# Designing a nanobody against KhpA

The target is the RNA-binding protein KhpA.

Target sequence: MRDLTELVHYIAASMVDDPSQVRVSVRRGPETTYLIHVAPGEEGRVIGRQGRIIQAIRTVARTVAEPRSRVQVDVAAPKKAA

Starting nanobody sequence: EVQLVESGGGVVQPGGSLRLSCAASGSIEWLPVTAWYRQAPGKQRELVALILSNGFTISADSVKGRFTISRVNAKDTVYLQMNSLRPEDTALYYCYMFDLKSQEFKAYWGQGTLVTVSS

A model of the two together, with the target as the first chain:
């Protein structure tokens, strides 16, 4: 199985102001989900207007993934500030 | 707008080597995801190898140990060194690059270079 973590991380980190807080977690299941975490308030930079950026990331990930693999890419919901 | 031109394809015997080149019409420093794909007759296009601008690579299992992708930013060129070629490597090979400079997040494809491996 191809691991797309570094690909997804690289693209997401290119979209935000604080790339040091970008993290990608992987959840295995019927589909492999790459979950993008960013600094609070930067989620929109990875989603883009009308979802344009996150959809481009999904397209790249699926192009790079093995043909029969099912891959999802999502942006983590903001955590509540302490 | 970036144009990609592949070269280096040809006819070679099994066990032979070829080096493919993909020249970009502009700087590839802003194209951090670069790759080679191939499509054999009657099959879907598949990834051969990918290289990120930070040096990370992904290769298809079928080519690991035989093919090496590299990029040279000073030449705006991505290469695929193909060794120990097999008949199943026969395909049209396409160059692929992502543009992160534009806010459109655009992918570019070349027109392809044909590799034929036959005895």
């Amino acid at each position: 199985m191809r691991d797309l973590t570094e690909l997804v991380h690289y693209i997401a980190a290119s979209m935000v102001d604080d790339p040091s807080q970008v993290r990608v977690s992987v959840r295995r299941g019927p589909e492999t989900t790459y979950l993008i975490h960013v600094a609070p308030g930067e989620e929109g930079r990875v989603i883009g207007r009308q979802g344009r950026i996150i959809q481009a990331i999904r397209t790249v990930a699926r192009t790079v993934a093995e043909p029969r693999s099912r891959v999802q890419v999502d942006v983590a919901a903001p955590k509540k500030a302490a | 707008e970036v144009q990609l031109v592949e070269s280096g394809g040809g006819v070679v015997q099994p066990g032979g080597s070829l080096r493919l080149s993909c020249a970009a019409s502009g700087s590839i420093e802003w194209l951090p995801v670069t790759a080679w794909y191939r499509q054999a007759p009657g099959k879907q296009r598949e990834l051969v190898a990918l290289i990120l601008s930070n040096g990370f690579t992904i290769s298809a299992d079928s080519v690991k140990g035989r093919f090496t992708i590299s990029r040279v930013n000073a030449k705006d060129t991505v290469y695929l060194q193909m060794n120990s070629l097999r008949p199943e490597d026969t395909a049209l090979y396409y160059c692929y690059m992502f543009d992160l400079k534009s806010q459109e997040f655009k992918a570019y494809w070349g027109q392809g270079t044909l590799v034929t491996v036959s005895s």

All structures and binding outcomes here are computed predictions, with nothing measured by experiment.

1. What does S53G do to the starting nanobody, whose CDR2 serine hydrogen-bonds to target Y10? Predicted binding is stronger, and this variant becomes the baseline, the best design so far and the one that further substitutions build on. Glycine only grazes Y10, so the benefit may come from backbone freedom or reduced crowding.

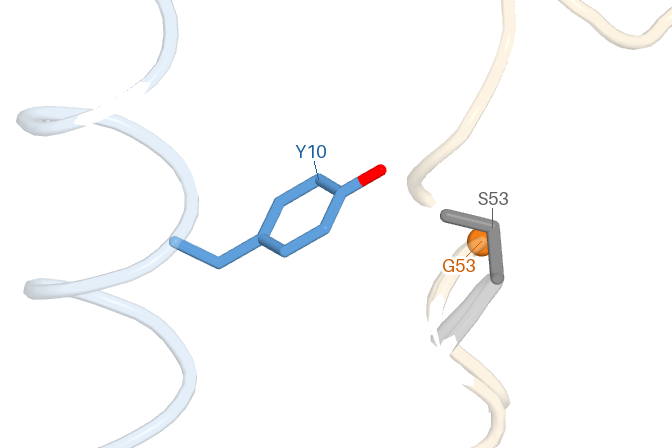
S53G beside target Y10, with the old side chain in gray, the new in orange and target residues in blue. Throughout, dashed lines are the polar contacts of just the one model drawn; only those that persist from model to model count as bonds in the text.

2. What follows from V33Y in CDR1, L50I in CDR2 and E104Y in CDR3, where the old residues respectively contact target L7, contact V64 and skim R52? Predicted binding is far weaker, and the baseline stays. The variant cannot be placed reliably on the target, so no contacts explain the loss.

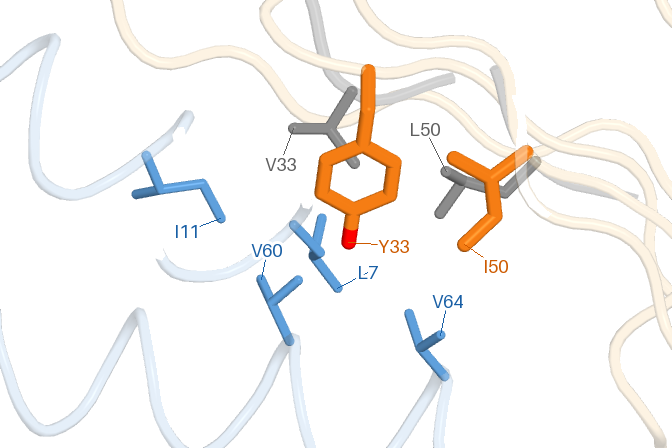
V33Y and L50I with target L7, I11, V60 and V64.

3. How do L52I, I58P and F98G fare, given that the CDR2 leucine meets target L7 and Y10, the CDR2 isoleucine R2 and the CDR3 phenylalanine V60? They are expected to reduce affinity sharply and are dropped. The binding orientation is uncertain. Proline may distort the backbone and glycine removes a hydrophobic side chain, but their effects cannot be separated.

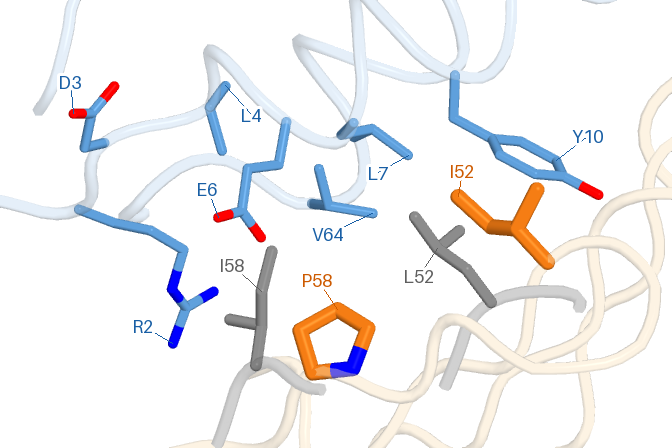
L52I and I58P with target R2, D3, L4, E6, L7, Y10 and V64.

4. What if L52I comes instead with F56K, at a CDR2 contact with target E6, and L100W, at a CDR3 contact with target Y10, I11 and M15? The modelled interface deteriorates greatly, so the baseline holds. K56 forms a salt bridge with target E6, but I52 loses target L7 and W100 lies against target S14 and M15. Lost hydrophobic packing may outweigh the new charge pair.

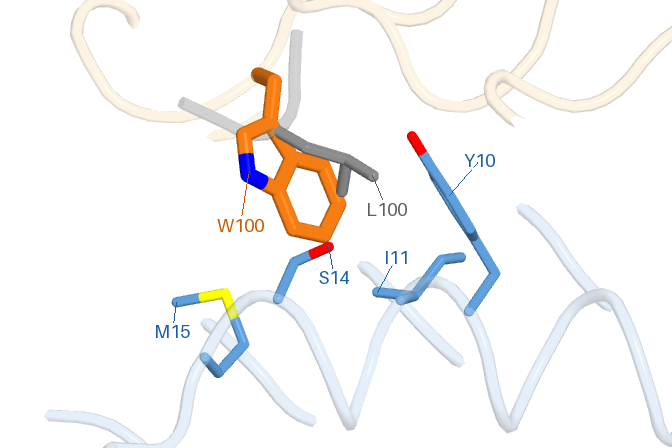
L100W with target Y10, I11, S14 and M15.

5. What does L100K do alone, replacing the leucine that rests on target Y10, I11 and M15? It is expected to hurt binding badly and is set aside. Lysine trades that packing for a hydrogen bond to target S14, and binder V33 loses target L7. In this baseline, the polar bond seems poor compensation for uncovering a hydrophobic patch.

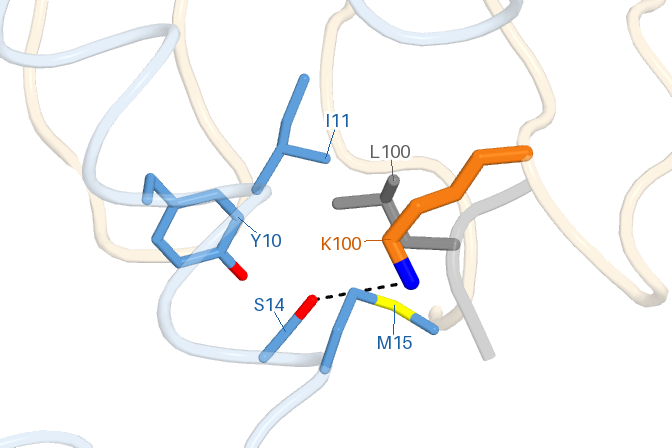
L100K with target Y10, I11, S14 and M15.

6. How does L100Y at that same patch fare alongside N54V, at a CDR2 contact with target Y10, and Y96E, where CDR3 brushes target V60? Predicted binding is much weaker, and none is kept. No dependable bound arrangement emerges, leaving the cause open.

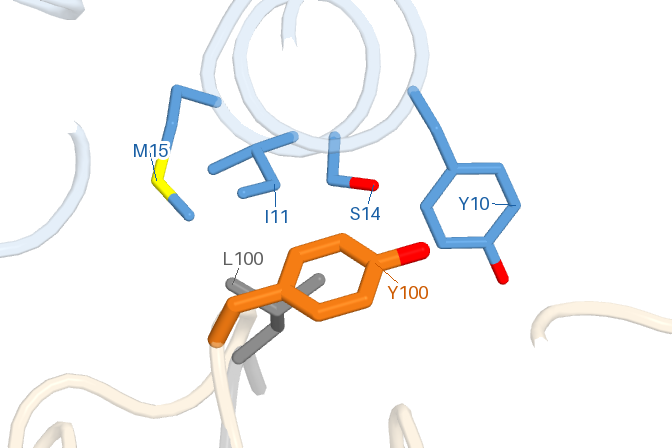
L100Y laid onto the baseline's pose, with target Y10, I11, S14 and M15.

7. What comes of L52V, N54V and F56R, in CDR2 residues that together cover target E6, L7 and Y10? The modelled interface deteriorates markedly, and the baseline stands. V52 still reaches target L7 and Y10, and R56 adds a salt bridge to target E6, but V54 has no lasting contact. Losing the asparagine contact, the aromatic ring or leucine's reach could each contribute.

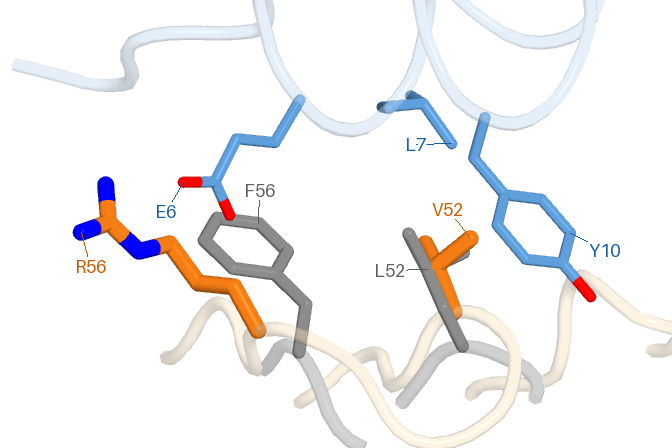
L52V and F56R with target E6, L7 and Y10.

8. What happens when G53Y puts a ring where glycine only grazes target Y10? Predicted binding is weaker, so glycine stays. Y53 packs against target Y10, and the backbone of binder L31 hydrogen-bonds to it, but binder P32 and N54 lose their packing there. The large side chain appears to displace its neighbours.

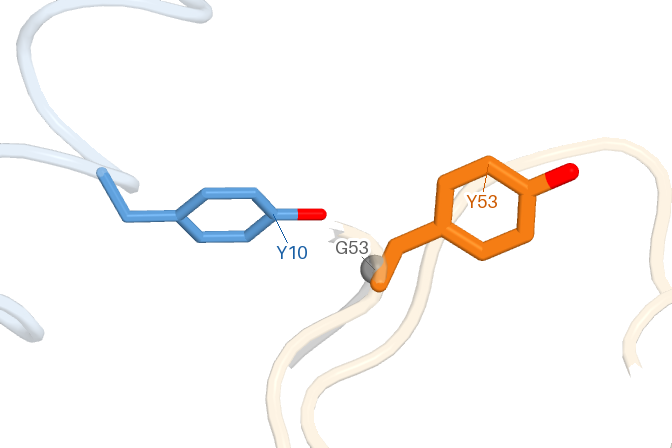
G53Y with target Y10.

9. What is the effect of P32L, F56Y and L100K together, when the CDR1 proline touches target Y10, the phenylalanine E6, and the leucine Y10, I11 and M15? The modelled interface improves, and all three enter the baseline. L32 reaches target Y10 and I11, Y56 keeps target E6, and K100 lies along target S14 and M15. Binder W30 gains a hydrogen bond to target Y10 and packing with S14; binder F98 gains target I11, while V33 loses target L7. L100K alone is expected to hurt, so context matters: L32 and F98 may now cover the surface that L100 vacates.

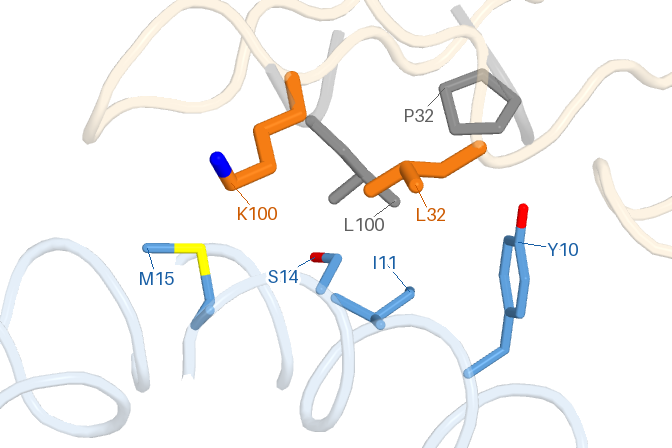
L100K and P32L with target Y10, I11, S14 and M15.

10. What do F98L, Q103G and F105L do in CDR3, where F98 contacts target I11 and V60, Q103 skims target M15 and I53, and F105 contacts target I11, M15, I53 and A56? They are expected to enhance affinity and are carried forward. The new residues keep those contacts, except that L105 does not reach target I11. Binder V33 picks up I11 as L32 shifts from it to target S14, and W30 loses its bond to target Y10. Framework Y37 exchanges its hydrogen bond to the backbone of target T63 for another to that residue. Leucines may fit the helices more easily than rings, though no substitution is isolated.

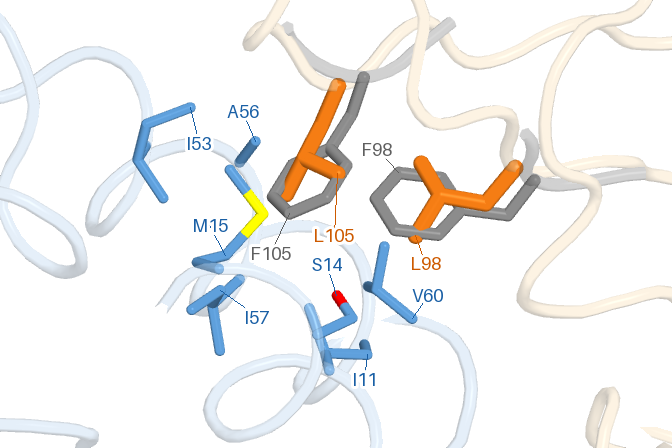
F105L and F98L with target I11, S14, M15, I53, A56, I57 and V60.

11. How does the baseline respond to W30N, L52R and N54L, when W30 brushes target Y10 and S14, L52 rests on target E6, L7 and Y10, and N54 hydrogen-bonds to target E6 and touches Y10? Predicted binding is far weaker, and the variant is discarded. R52 keeps its partners, but N30 and L54 make no stable contact, and binder L47, L50 and Y56 lose target R2, V64 and E6 respectively. A charge beside hydrophobic L7 and the missing hydrogen bond are plausible causes.

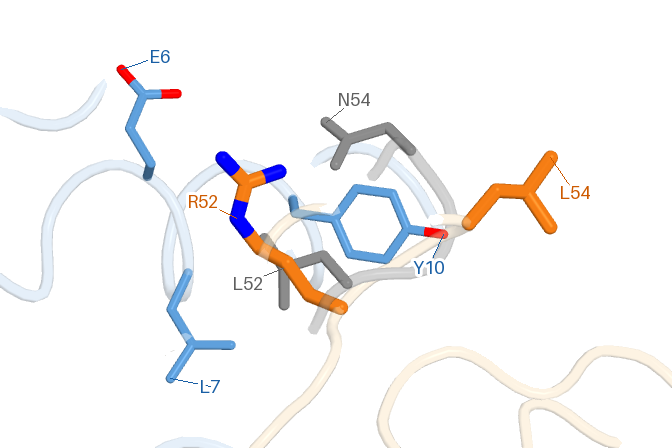
L52R and N54L with target E6, L7 and Y10.

12. What about G53F, Y96L and G103R, at positions that lightly touch target Y10, V60 and the M15 and I53 pair respectively? These are expected to reduce affinity and are not kept. F53 packs against target Y10, L96 makes no lasting contact, and binder V33 and W109 gain target L7 and T63. R103 sits near target R45, so repulsion may offset the added packing, as may bulk at binder position 53.

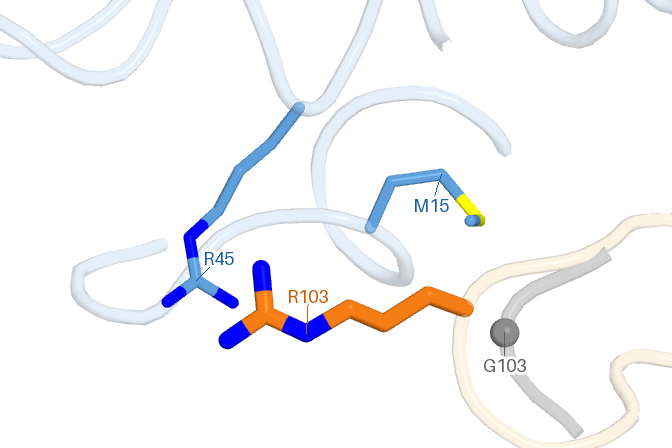
G103R with target M15 and R45.

13. What does Y56F do by removing the hydroxyl from the ring against target E6? Predicted binding is about the same, and the baseline keeps tyrosine. Phenylalanine still contacts E6, and binder L105 gains target I11. The hydroxyl appears dispensable.

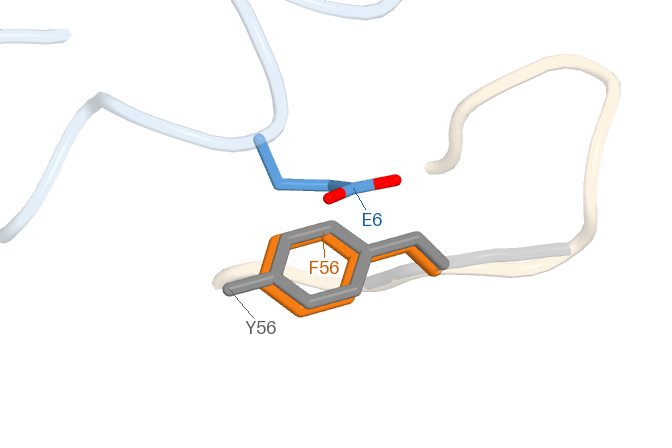
Y56F with target E6.

14. What results from L32V, L52P and Y56K, where L32 meets target Y10 and S14, L52 target E6, L7 and Y10, and Y56 target E6? The modelled interface deteriorates severely, leaving the baseline in place. V32 adds target I11, K56 forms a salt bridge with target E6, and binder I58 gains target V64. However, P52 loses E6, binder N54 loses its hydrogen bond, and binder L47 and L50 lose target R2 and V64. Proline or the loss of the ring may unsettle CDR2.

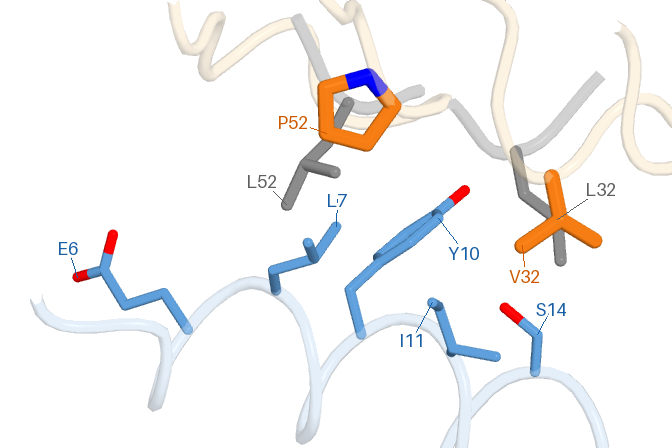
L32V and L52P with target E6, L7, Y10, I11 and S14.

15. How does Y96F fare, where the CDR3 tyrosine skims target V60? The modelled interface is essentially unchanged, and tyrosine stays. Phenylalanine makes the same glancing contact, suggesting that the hydroxyl contributes little.

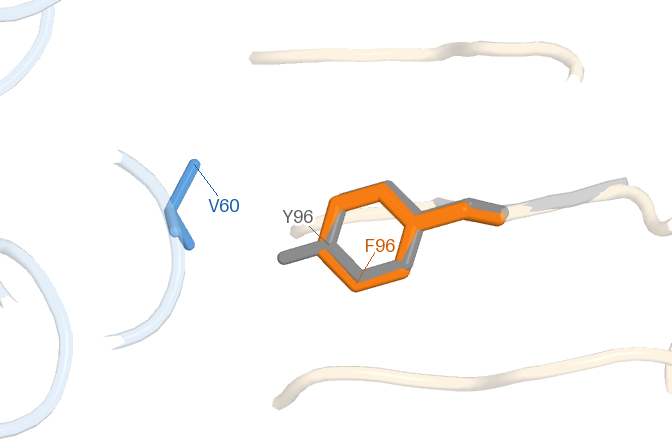
Y96F with target V60.

16. What follows from V33I, G53S and L98N, when the valine contacts target I11, the glycine grazes Y10 and the leucine contacts I11 and V60? The set is expected to hurt binding greatly and is dropped. I33 holds target I11 and S53 hydrogen-bonds to target Y10, but N98 only brushes target V60. Binder L52 loses its packing and N54 its bond with target E6, and L105 loses target I53. A polar residue facing hydrophobic surface is one likely contributor.

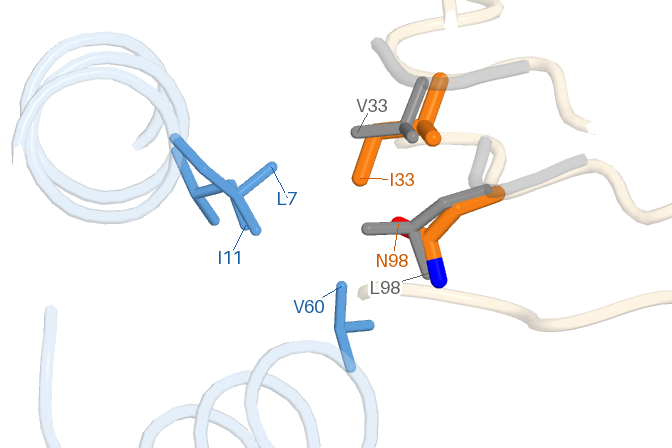
V33I and L98N with target L7, I11 and V60.

17. What do L52F, I58V and L105K do, replacing binder contacts with target E6, L7 and Y10, with R2, and with M15, I53 and A56? Predicted binding is much weaker, so the baseline remains. With no trustworthy placement on the target, crowding from the ring or a charge on the hydrophobic patch can only be guesses.

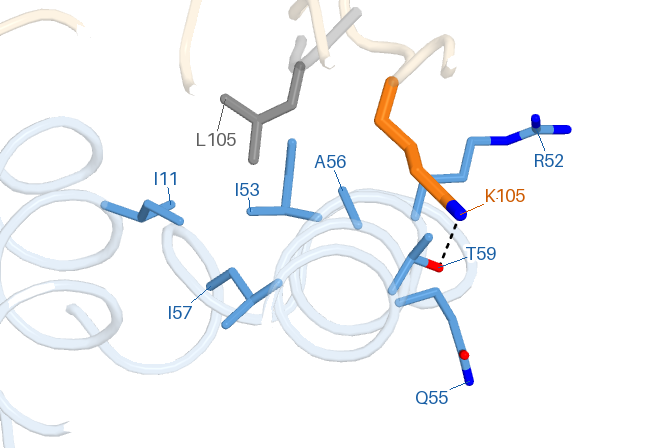
L105K with target I11, R52, I53, Q55, A56, I57 and T59.

18. What does T34S do at a CDR1 position without persistent target contact? Predicted binding hardly changes, and threonine is retained. Serine also stays clear of the target, which probably explains the result.

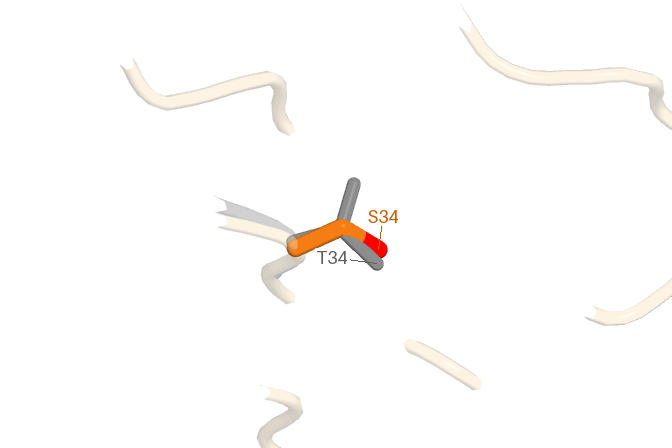
T34S, with no target residue close enough to draw.

The best design overall is variant 10, with far stronger predicted binding than the start and a confidently modelled interface. It carries P32L, S53G, F56Y, F98L, L100K, Q103G and F105L.

Final sequence: EVQLVESGGGVVQPGGSLRLSCAASGSIEWLLVTAWYRQAPGKQRELVALILGNGYTISADSVKGRFTISRVNAKDTVYLQMNSLRPEDTALYYCYMLDKKSGELKAYWGQGTLVTVSS

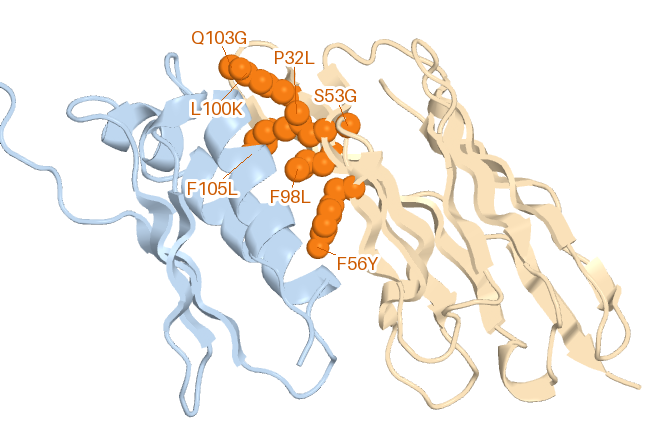
The final complex, with the target pale blue, the binder pale orange and side chains that differ from the start as orange spheres.

For this target, the predictions favor medium-sized hydrophobic side chains against the helices: binder L32 and L52 around target Y10, V33 and L98 on target I11, and L105 on target M15, I53 and A56. Binder L47 and I58 add packing with target R2, and L50 with target V64. Hydrogen bonds join binder Y37 to target T63, N54 to target E6, and K100 to the backbone of target S14, although that lysine is favored only alongside other substitutions.

The predictions also favor glycine at binder position 53 and accept either phenylalanine or tyrosine at 56. They argue against bulk at 53 and, less certainly because the substitutions come in groups, against proline in CDR2, polar or charged residues at 52, 98 and 105, positive charge near target R45, and trading the ring at 56 for a salt bridge.